# Mutating a minibinder against a bacterial flavodoxin-like protein

The target was a bacterial protein containing a flavodoxin-like domain. Its binding site combined an exposed tryptophan, neighbouring loops and a helical patch bearing proline, histidine and valine.

Target sequence: MNNIANPAGAVLQFAQRRLLHIVFASTSGHTEYVVGALIDSLKNSVLGWEIEATTAEKAQPQDLLSVDVLLLASATWNTGGIEGQLNPHMSVLLQDKAQTLDLAGKPCACIGLGDHRYFYTARAADHLDHYVEAHYGRLIVPTLKIIDEPYGQEETIGTWGKQLVDVLNPADRC

The 66-residue starting minibinder: QSFELNYPNGVPKTLEELMKFVMKNGSPEQAVRADELWKELLPGRETATEEEVDAILKEVFPDQFQ

Co-folded model of the target and the binder:
């Protein structure tokens, strides 16, 4: 159903599939792998949803708003001086370009990657949660933390993906 | 005048090491600039030489290389 007709002033309205937009930052490929594995797990399970993924360096603030559910993903960057930061592309997007953005109750989910060798393990997850909350978004599932090598953690990613599907497609839609 | 850039953990030779070095000594915006320069000048490379790193850092921190 892509149209709503109004005889007095006809406007072509399209019934859009709902959009899950994944905005992620990946420099070494680890976060991209997690996002890919999640998408593979969600495929055919998220009826009525379109899934898009955009890198943080290509995203603009409107890409965080023009979506039905926003998913943010970043690895934790440990620089030796200020440890446990977001990937720089995600920092620029959230802390500069979208610094004043109002998510207006938008349903959000977050994924943070970390390394067990660092005191601030997966602190990117905390930064992403903070951005969502400080900008009036709503975290709809517990934030996923992927520690160390994401290869071999596909079951963990898939289990979390099922939690997300349950929120996106509640029982009355299955 | 510029302040000296030093490499307490050796010259950053991978893109990730370079961006971390830039974040420590500068900003996320400058680290993004370093990433752009690497992809332009060193496409597909896993590592850079010291001369290549210095060239990128000269562009990212121009006031440090007068």
């Amino acid at each position: 159903m892509n149209n709503i007709a109004n005889p007095a002033g006809a406007v072509l309205q399209f019934a859009q599939r709902r959009l899950l937009h994944i905005v992620f930052a990946s420099t070494s490929g680890h976060t991209e792998y997690v996002v890919g594995a999640l998408i593979d797990s969600l495929k055919n399970s998220v009826l009525g949803w379109e899934i898009e993924a955009t890198t943080a360096e290509k995203a603009q603030p409107q890409d965080l708003l023009s979506v039905d559910v926003l998913l943010l993903a970043s690895a934790t960057w440990n620089t030796g001086g200020i440890e446990g930061q977001l990937n720089p592309h995600m920092s620029v997007l959230l802390q500069d370009k979208a610094q004043t953005l109002d998510l207006a109750g938008k349903p959000c989910a977050c994924i943070g990657l970390g390394d067990h060798r660092y005191f601030y393990t997966a602190r990117a997850a905390d930064h992403l949660d903070h951005y969502v909350e400080a900008h009036y978004g709503r975290l709809i599932v517990p934030t996923l933390k992927i520690i160390d090598e994401p290869y071999g953690q596909e079951e963990t990613i898939g289990t979390w993906g099922k939690q997300l599907v349950d929120v996106l497609n509640p029982a009355d839609r299955c | 005048q510029s302040f000296e850039l030093n490499y307490p953990n050796g010259v950053p030779k991978t893109l990730e090491e370079l961006m971390k070095f830039v974040m420590k000594n500068g900003s996320p915006e400058q680290a993004v600039r370093a990433d752009e320069l690497w992809k332009e000048l060193l496409p597909g490379r896993e590592t850079a030489t010291e001369e290549e790193v210095d060239a990128i850092l000269k562009e990212v921190f121009p006031d440090q290389f007068q």

The binder's first helix laid E16, M19, K20 and M23 against target W77. Its second helix covered target P88, H89, S91 and V92.

All structures and binding outcomes here were predicted by a computer model of the interface, not measured. Each mutant was made from the best design so far and compared with it.

## V to Q at position 32

Binder V32, in the second helix, rested against target P88, H89 and V92. With glutamine there, predicted binding was greatly reduced, and the mutant could not be placed reliably on the target. A polar amide probably suited this largely nonpolar patch poorly, and valine stayed.

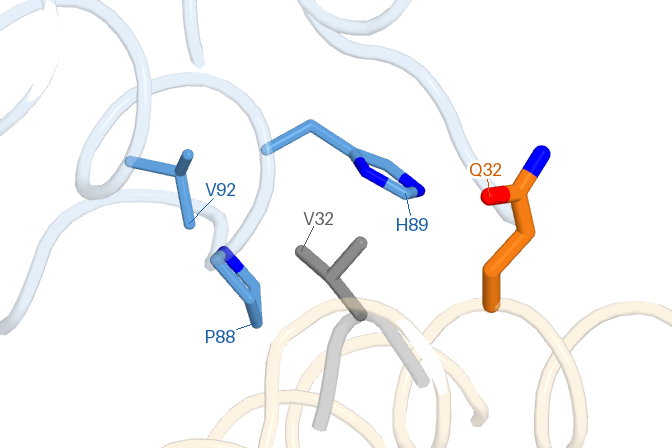
V to Q at position 32, with the old side chain gray, the new one orange, and target P88, H89 and V92 blue. Throughout, dashed lines are the polar contacts of just the one model drawn; the text counts only contacts that most of the models share.

## M to V at position 23

In the binder's first helix, M23 touched target W77, T79 and P88. Valine left predicted binding essentially unchanged and was not adopted. It kept those partners, added target N78 and formed backbone hydrogen bonds with target G80 and G81. Losses nearby, including binder M19's contact with target P88, may have offset the gains.

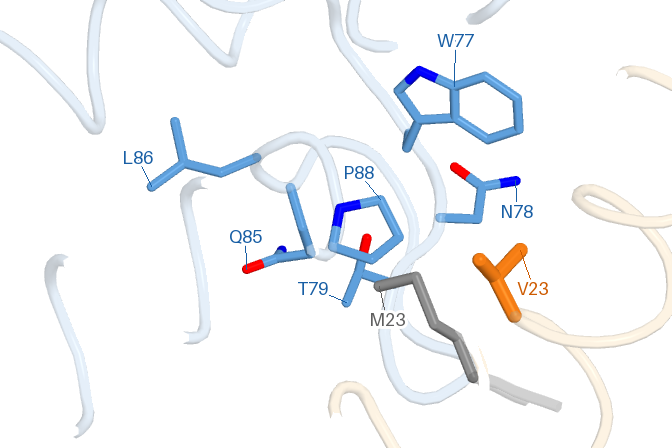
M to V at position 23, beside target W77, N78, T79 and P88.

## A to Q at position 31

Binder A31 pointed its methyl group from the second helix toward target P88. The glutamine mutant was predicted to bind far more weakly and was discarded. No dependable binding arrangement emerged, perhaps because the longer side chain lacked room.

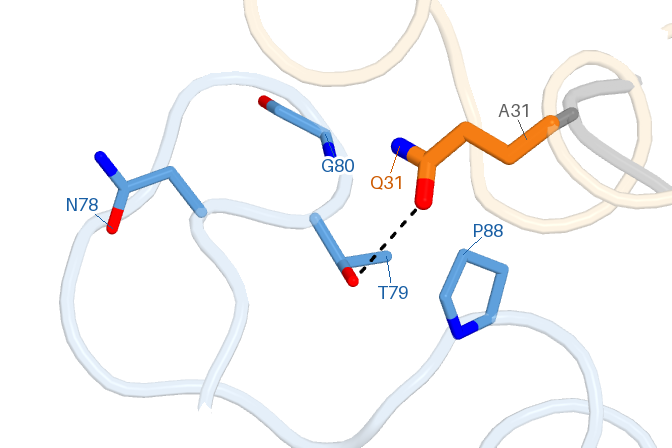
A to Q at position 31, near target N78, T79, G80 and P88.

## M to H at position 23

Histidine replaced the binder methionine lying across target W77, T79 and P88. This was predicted to be severely damaging, so methionine remained. The mutant's placement was uncertain, but a rigid, polar ring may have been a poor substitute for a flexible, greasy chain.

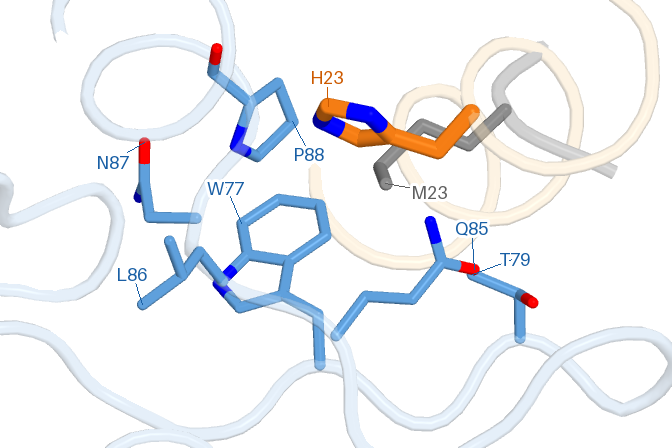
M to H at position 23, overlaid on the earlier design's pose near target W77, T79 and P88.

## E to Q at position 50

Binder E50 sat in the third helix without any persistent target contact. Glutamine improved predicted binding and was carried forward. It made no lasting contact either, so the interface contacts did not explain the gain.

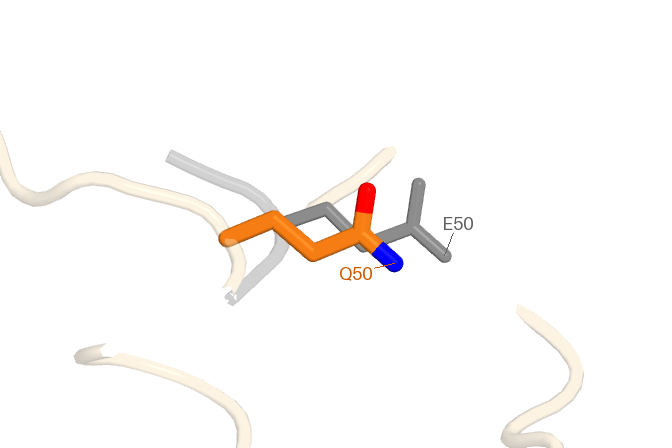
E to Q at position 50, with no target residue close enough to draw.

## A to V at position 31

Valine added two methyl groups to binder A31, which adjoined target P88. Predicted binding fell sharply, and alanine was retained. No convincing complex formed in the model. Since polar and nonpolar replacements had both failed, size was the likelier problem.

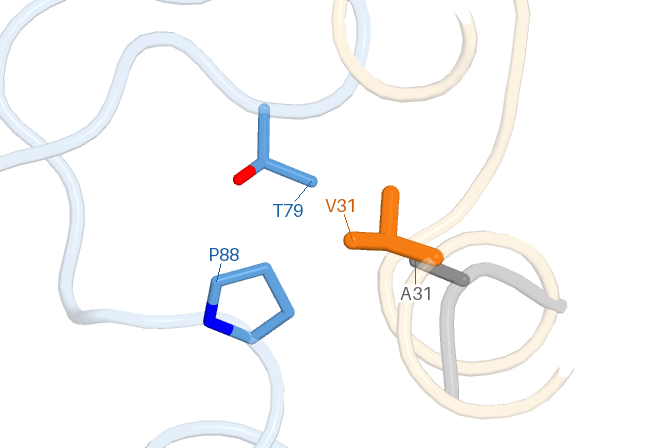
A to V at position 31, beside target T79 and P88.

## M to Y at position 23

Binder M23, still against target W77, T79 and P88, became tyrosine. The mutant was predicted to bind more weakly and was set aside. Tyrosine kept those partners and also reached target Q85, so lost contacts were not the explanation. Its bulky ring may have fitted less comfortably.

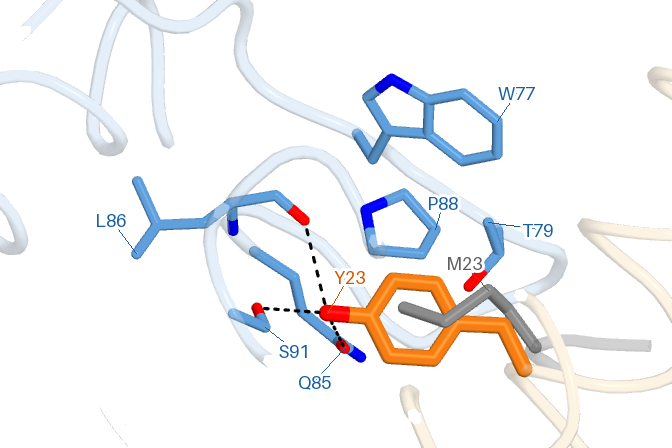
M to Y at position 23, among target W77, T79, Q85 and P88.

## E to Q at position 29, D to G at position 63, F to I at position 65

Binder E29, in the second helix, held its negative charge near the similarly charged target D96. Binder loop residues D63 and F65 had no stable target partners. Together, the three mutations improved predicted binding, and all were kept.

Binder Q29 now hydrogen-bonded to target D96 and touched target V92, while the loop positions still made no regular contact. Relief of charge repulsion was a plausible cause, although this mutant alone could not assign the credit.

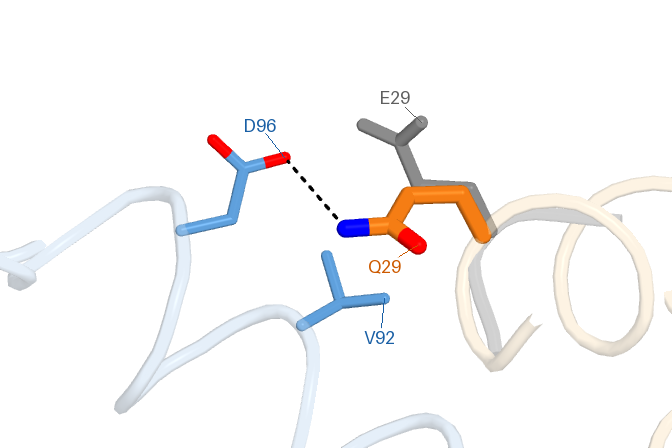
E to Q at position 29, with target V92 and D96.

## V to A at position 22

Binder V22 belonged to the first helix but did not consistently touch the target. The alanine mutant was predicted to bind more tightly and became the best design so far. A22 gained no target partner, but binder K39 formed a salt bridge with target E57. The smaller residue may have let the helices settle differently.

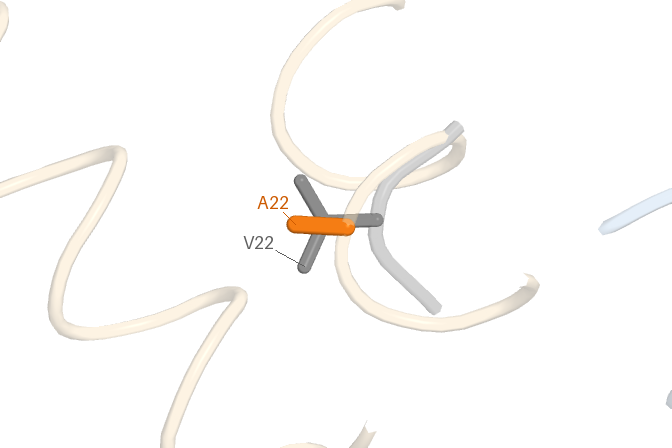
V to A at position 22, with no target residue within drawing range.

## K to E at position 20

This mutation reversed the charge of binder K20, which ran from the first helix along target W77 and T79. Predicted binding was reduced, and lysine stayed. Glutamate touched the same residues, suggesting that charge mattered: a tryptophan's electron-rich face generally favors a positive neighbour.

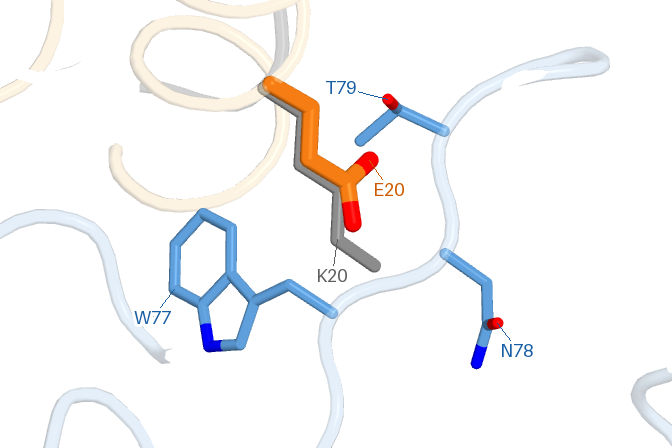
K to E at position 20, alongside target W77, N78 and T79.

## M to K at position 19

From the first helix, binder M19 bridged target W77 and P88. Lysine was predicted to be highly damaging and was rejected. The model found no trustworthy placement, possibly because burying a charge between those rings was too costly.

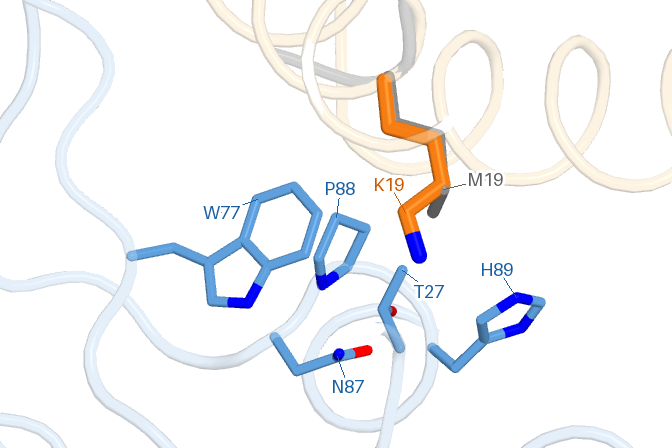
M to K at position 19, superimposed on the earlier design's pose near target W77, P88 and H89.

## Q to E at position 29

This reversion removed the binder glutamine that touched target V92 and hydrogen-bonded to target D96. The mutant was predicted to bind more weakly, so Q29 remained. Glutamate still touched V92 but traded the hydrogen bond for a pairing of like charges. With binder G63 and I65 unchanged, this isolated a benefit from Q29.

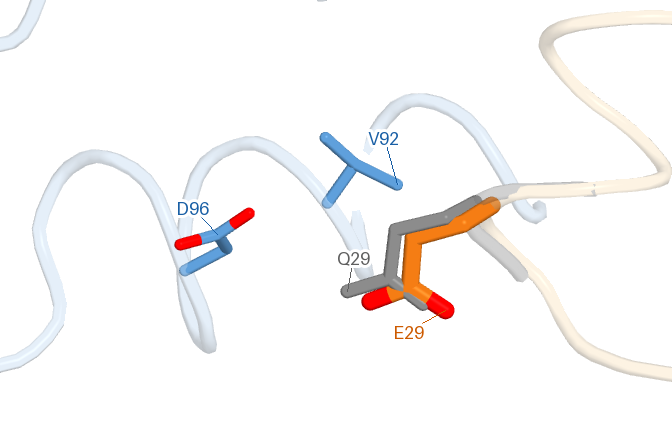
Q to E at position 29, facing target V92 and D96.

## M to W at position 19

Tryptophan took the place of binder M19 between target W77 and P88. Predicted binding dropped steeply, and the mutation was not kept. The binder had no well-defined docking position. Hydrophobicity alone was apparently insufficient, and the space probably required a slimmer chain.

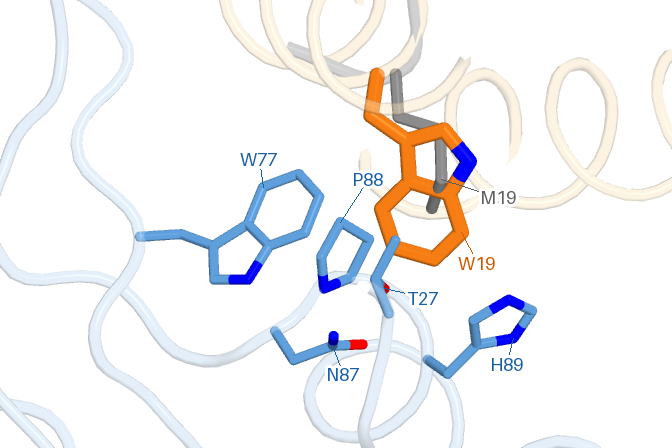
M to W at position 19, laid onto the earlier design's pose beside target W77, P88 and H89.

## M to L at position 23

In the best design so far, binder M23 contacted target T79, Q85 and P88. Leucine was predicted to be advantageous and was adopted. It kept target T79 and Q85 while exchanging P88 for W77. The position seemed to prefer aliphatic chains to rings, with leucine perhaps filling the space better than valine and being less floppy than methionine.

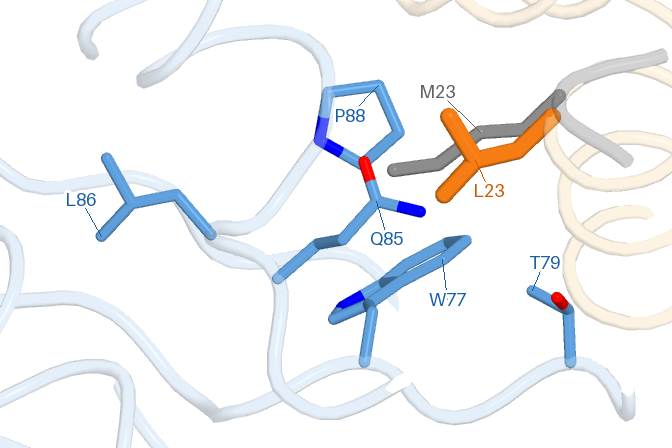
M to L at position 23, with target W77, T79, Q85 and P88.

## K to E at position 20, alongside L23

Binder K20 still lay against target W77 and T79 when glutamate was introduced into the leucine-bearing design. Predicted binding was again reduced, and lysine was retained. E20 kept both contacts, but binder L23 lost target T79. The repeat supported a preference for lysine over a negative charge here.

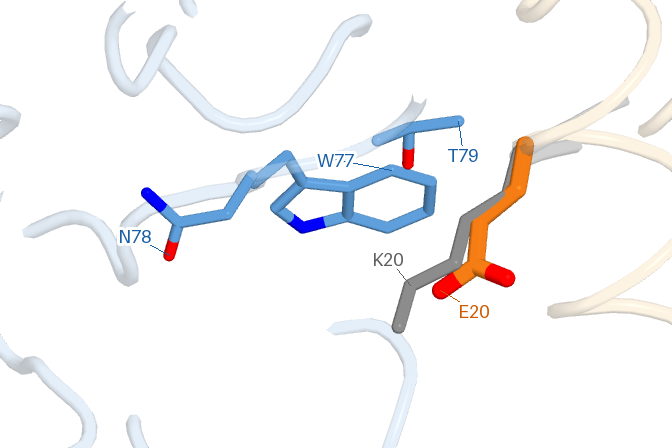
K to E at position 20, next to target W77, N78 and T79.

## D to R at position 35

Binder D35, in the second helix, hydrogen-bonded to target H89 but also sat near the negative charge of target E57. The arginine mutant was predicted to bind much more weakly and was dropped. Its orientation on the target was unresolved. Losing the histidine bond and adding bulk probably outweighed any attraction to E57.

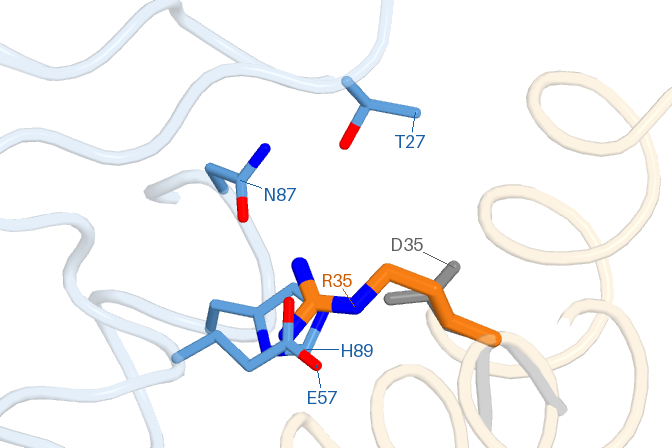
D to R at position 35, overlaid on the earlier design's pose near target E57 and H89.

## V to A at position 32

Alanine shortened binder V32, which nestled against target P88, H89 and V92. This was predicted to be very damaging, and valine stayed. A32 only grazed those residues, and binder Q29 lost its contact with target V92. The patch apparently needed enough bulk as well as a nonpolar surface.

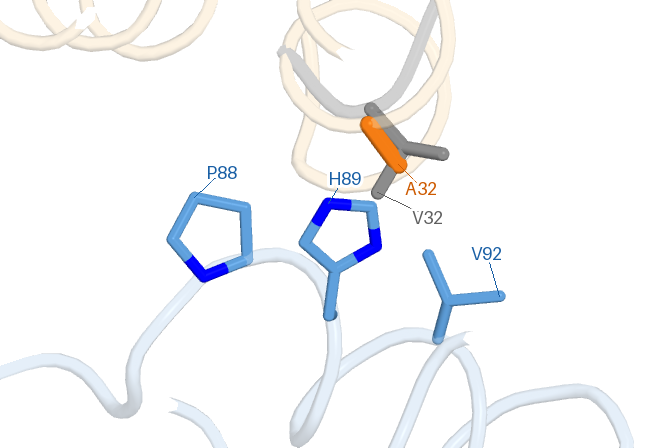
V to A at position 32, opposite target P88, H89 and V92.

## The final design

The best design overall was the one that gained leucine at position 23: QSFELNYPNGVPKTLEELMKFALKNGSPQQAVRADELWKELLPGRETATQEEVDAILKEVFPGQIQ

It carried A22, L23, Q29, Q50, G63 and I65, and was predicted to bind far more tightly than the starting design, with a confidently modelled interface.

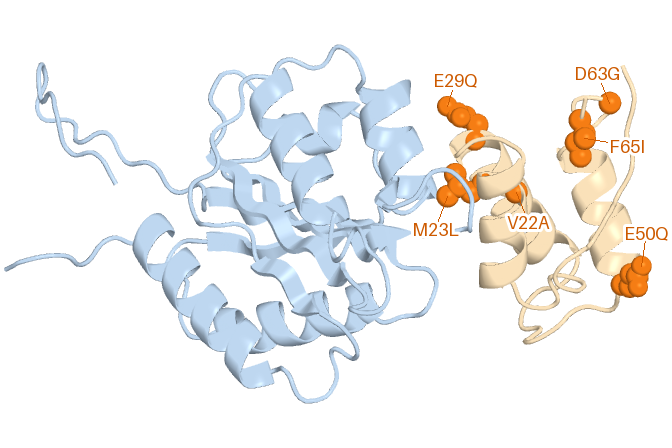
The final complex, with the target pale blue, the binder pale orange and side chains that differ from the start as orange spheres.

## What this target wants from a binder

The predictions favored a closely fitted nonpolar core over target W77, T79, P88, H89 and V92. On the binder, that meant slender methionine at 19, an aliphatic chain at 23 (leucine was the best tried), small alanine at 31 and valine at 32.

Around that core, they favored binder K20 beside target W77, and hydrogen bonds from binder Q29 to target D96 and from binder D35 to target H89. Binder A22 and Q50 helped without steady contacts of their own, with A22 accompanied by a salt bridge from binder K39 to target E57.

The predictions argued against lysine or a bulky ring at binder position 19, rings at 23, larger residues at 31, a smaller or polar residue at 32, negative charge at 20 or 29, and arginine at 35.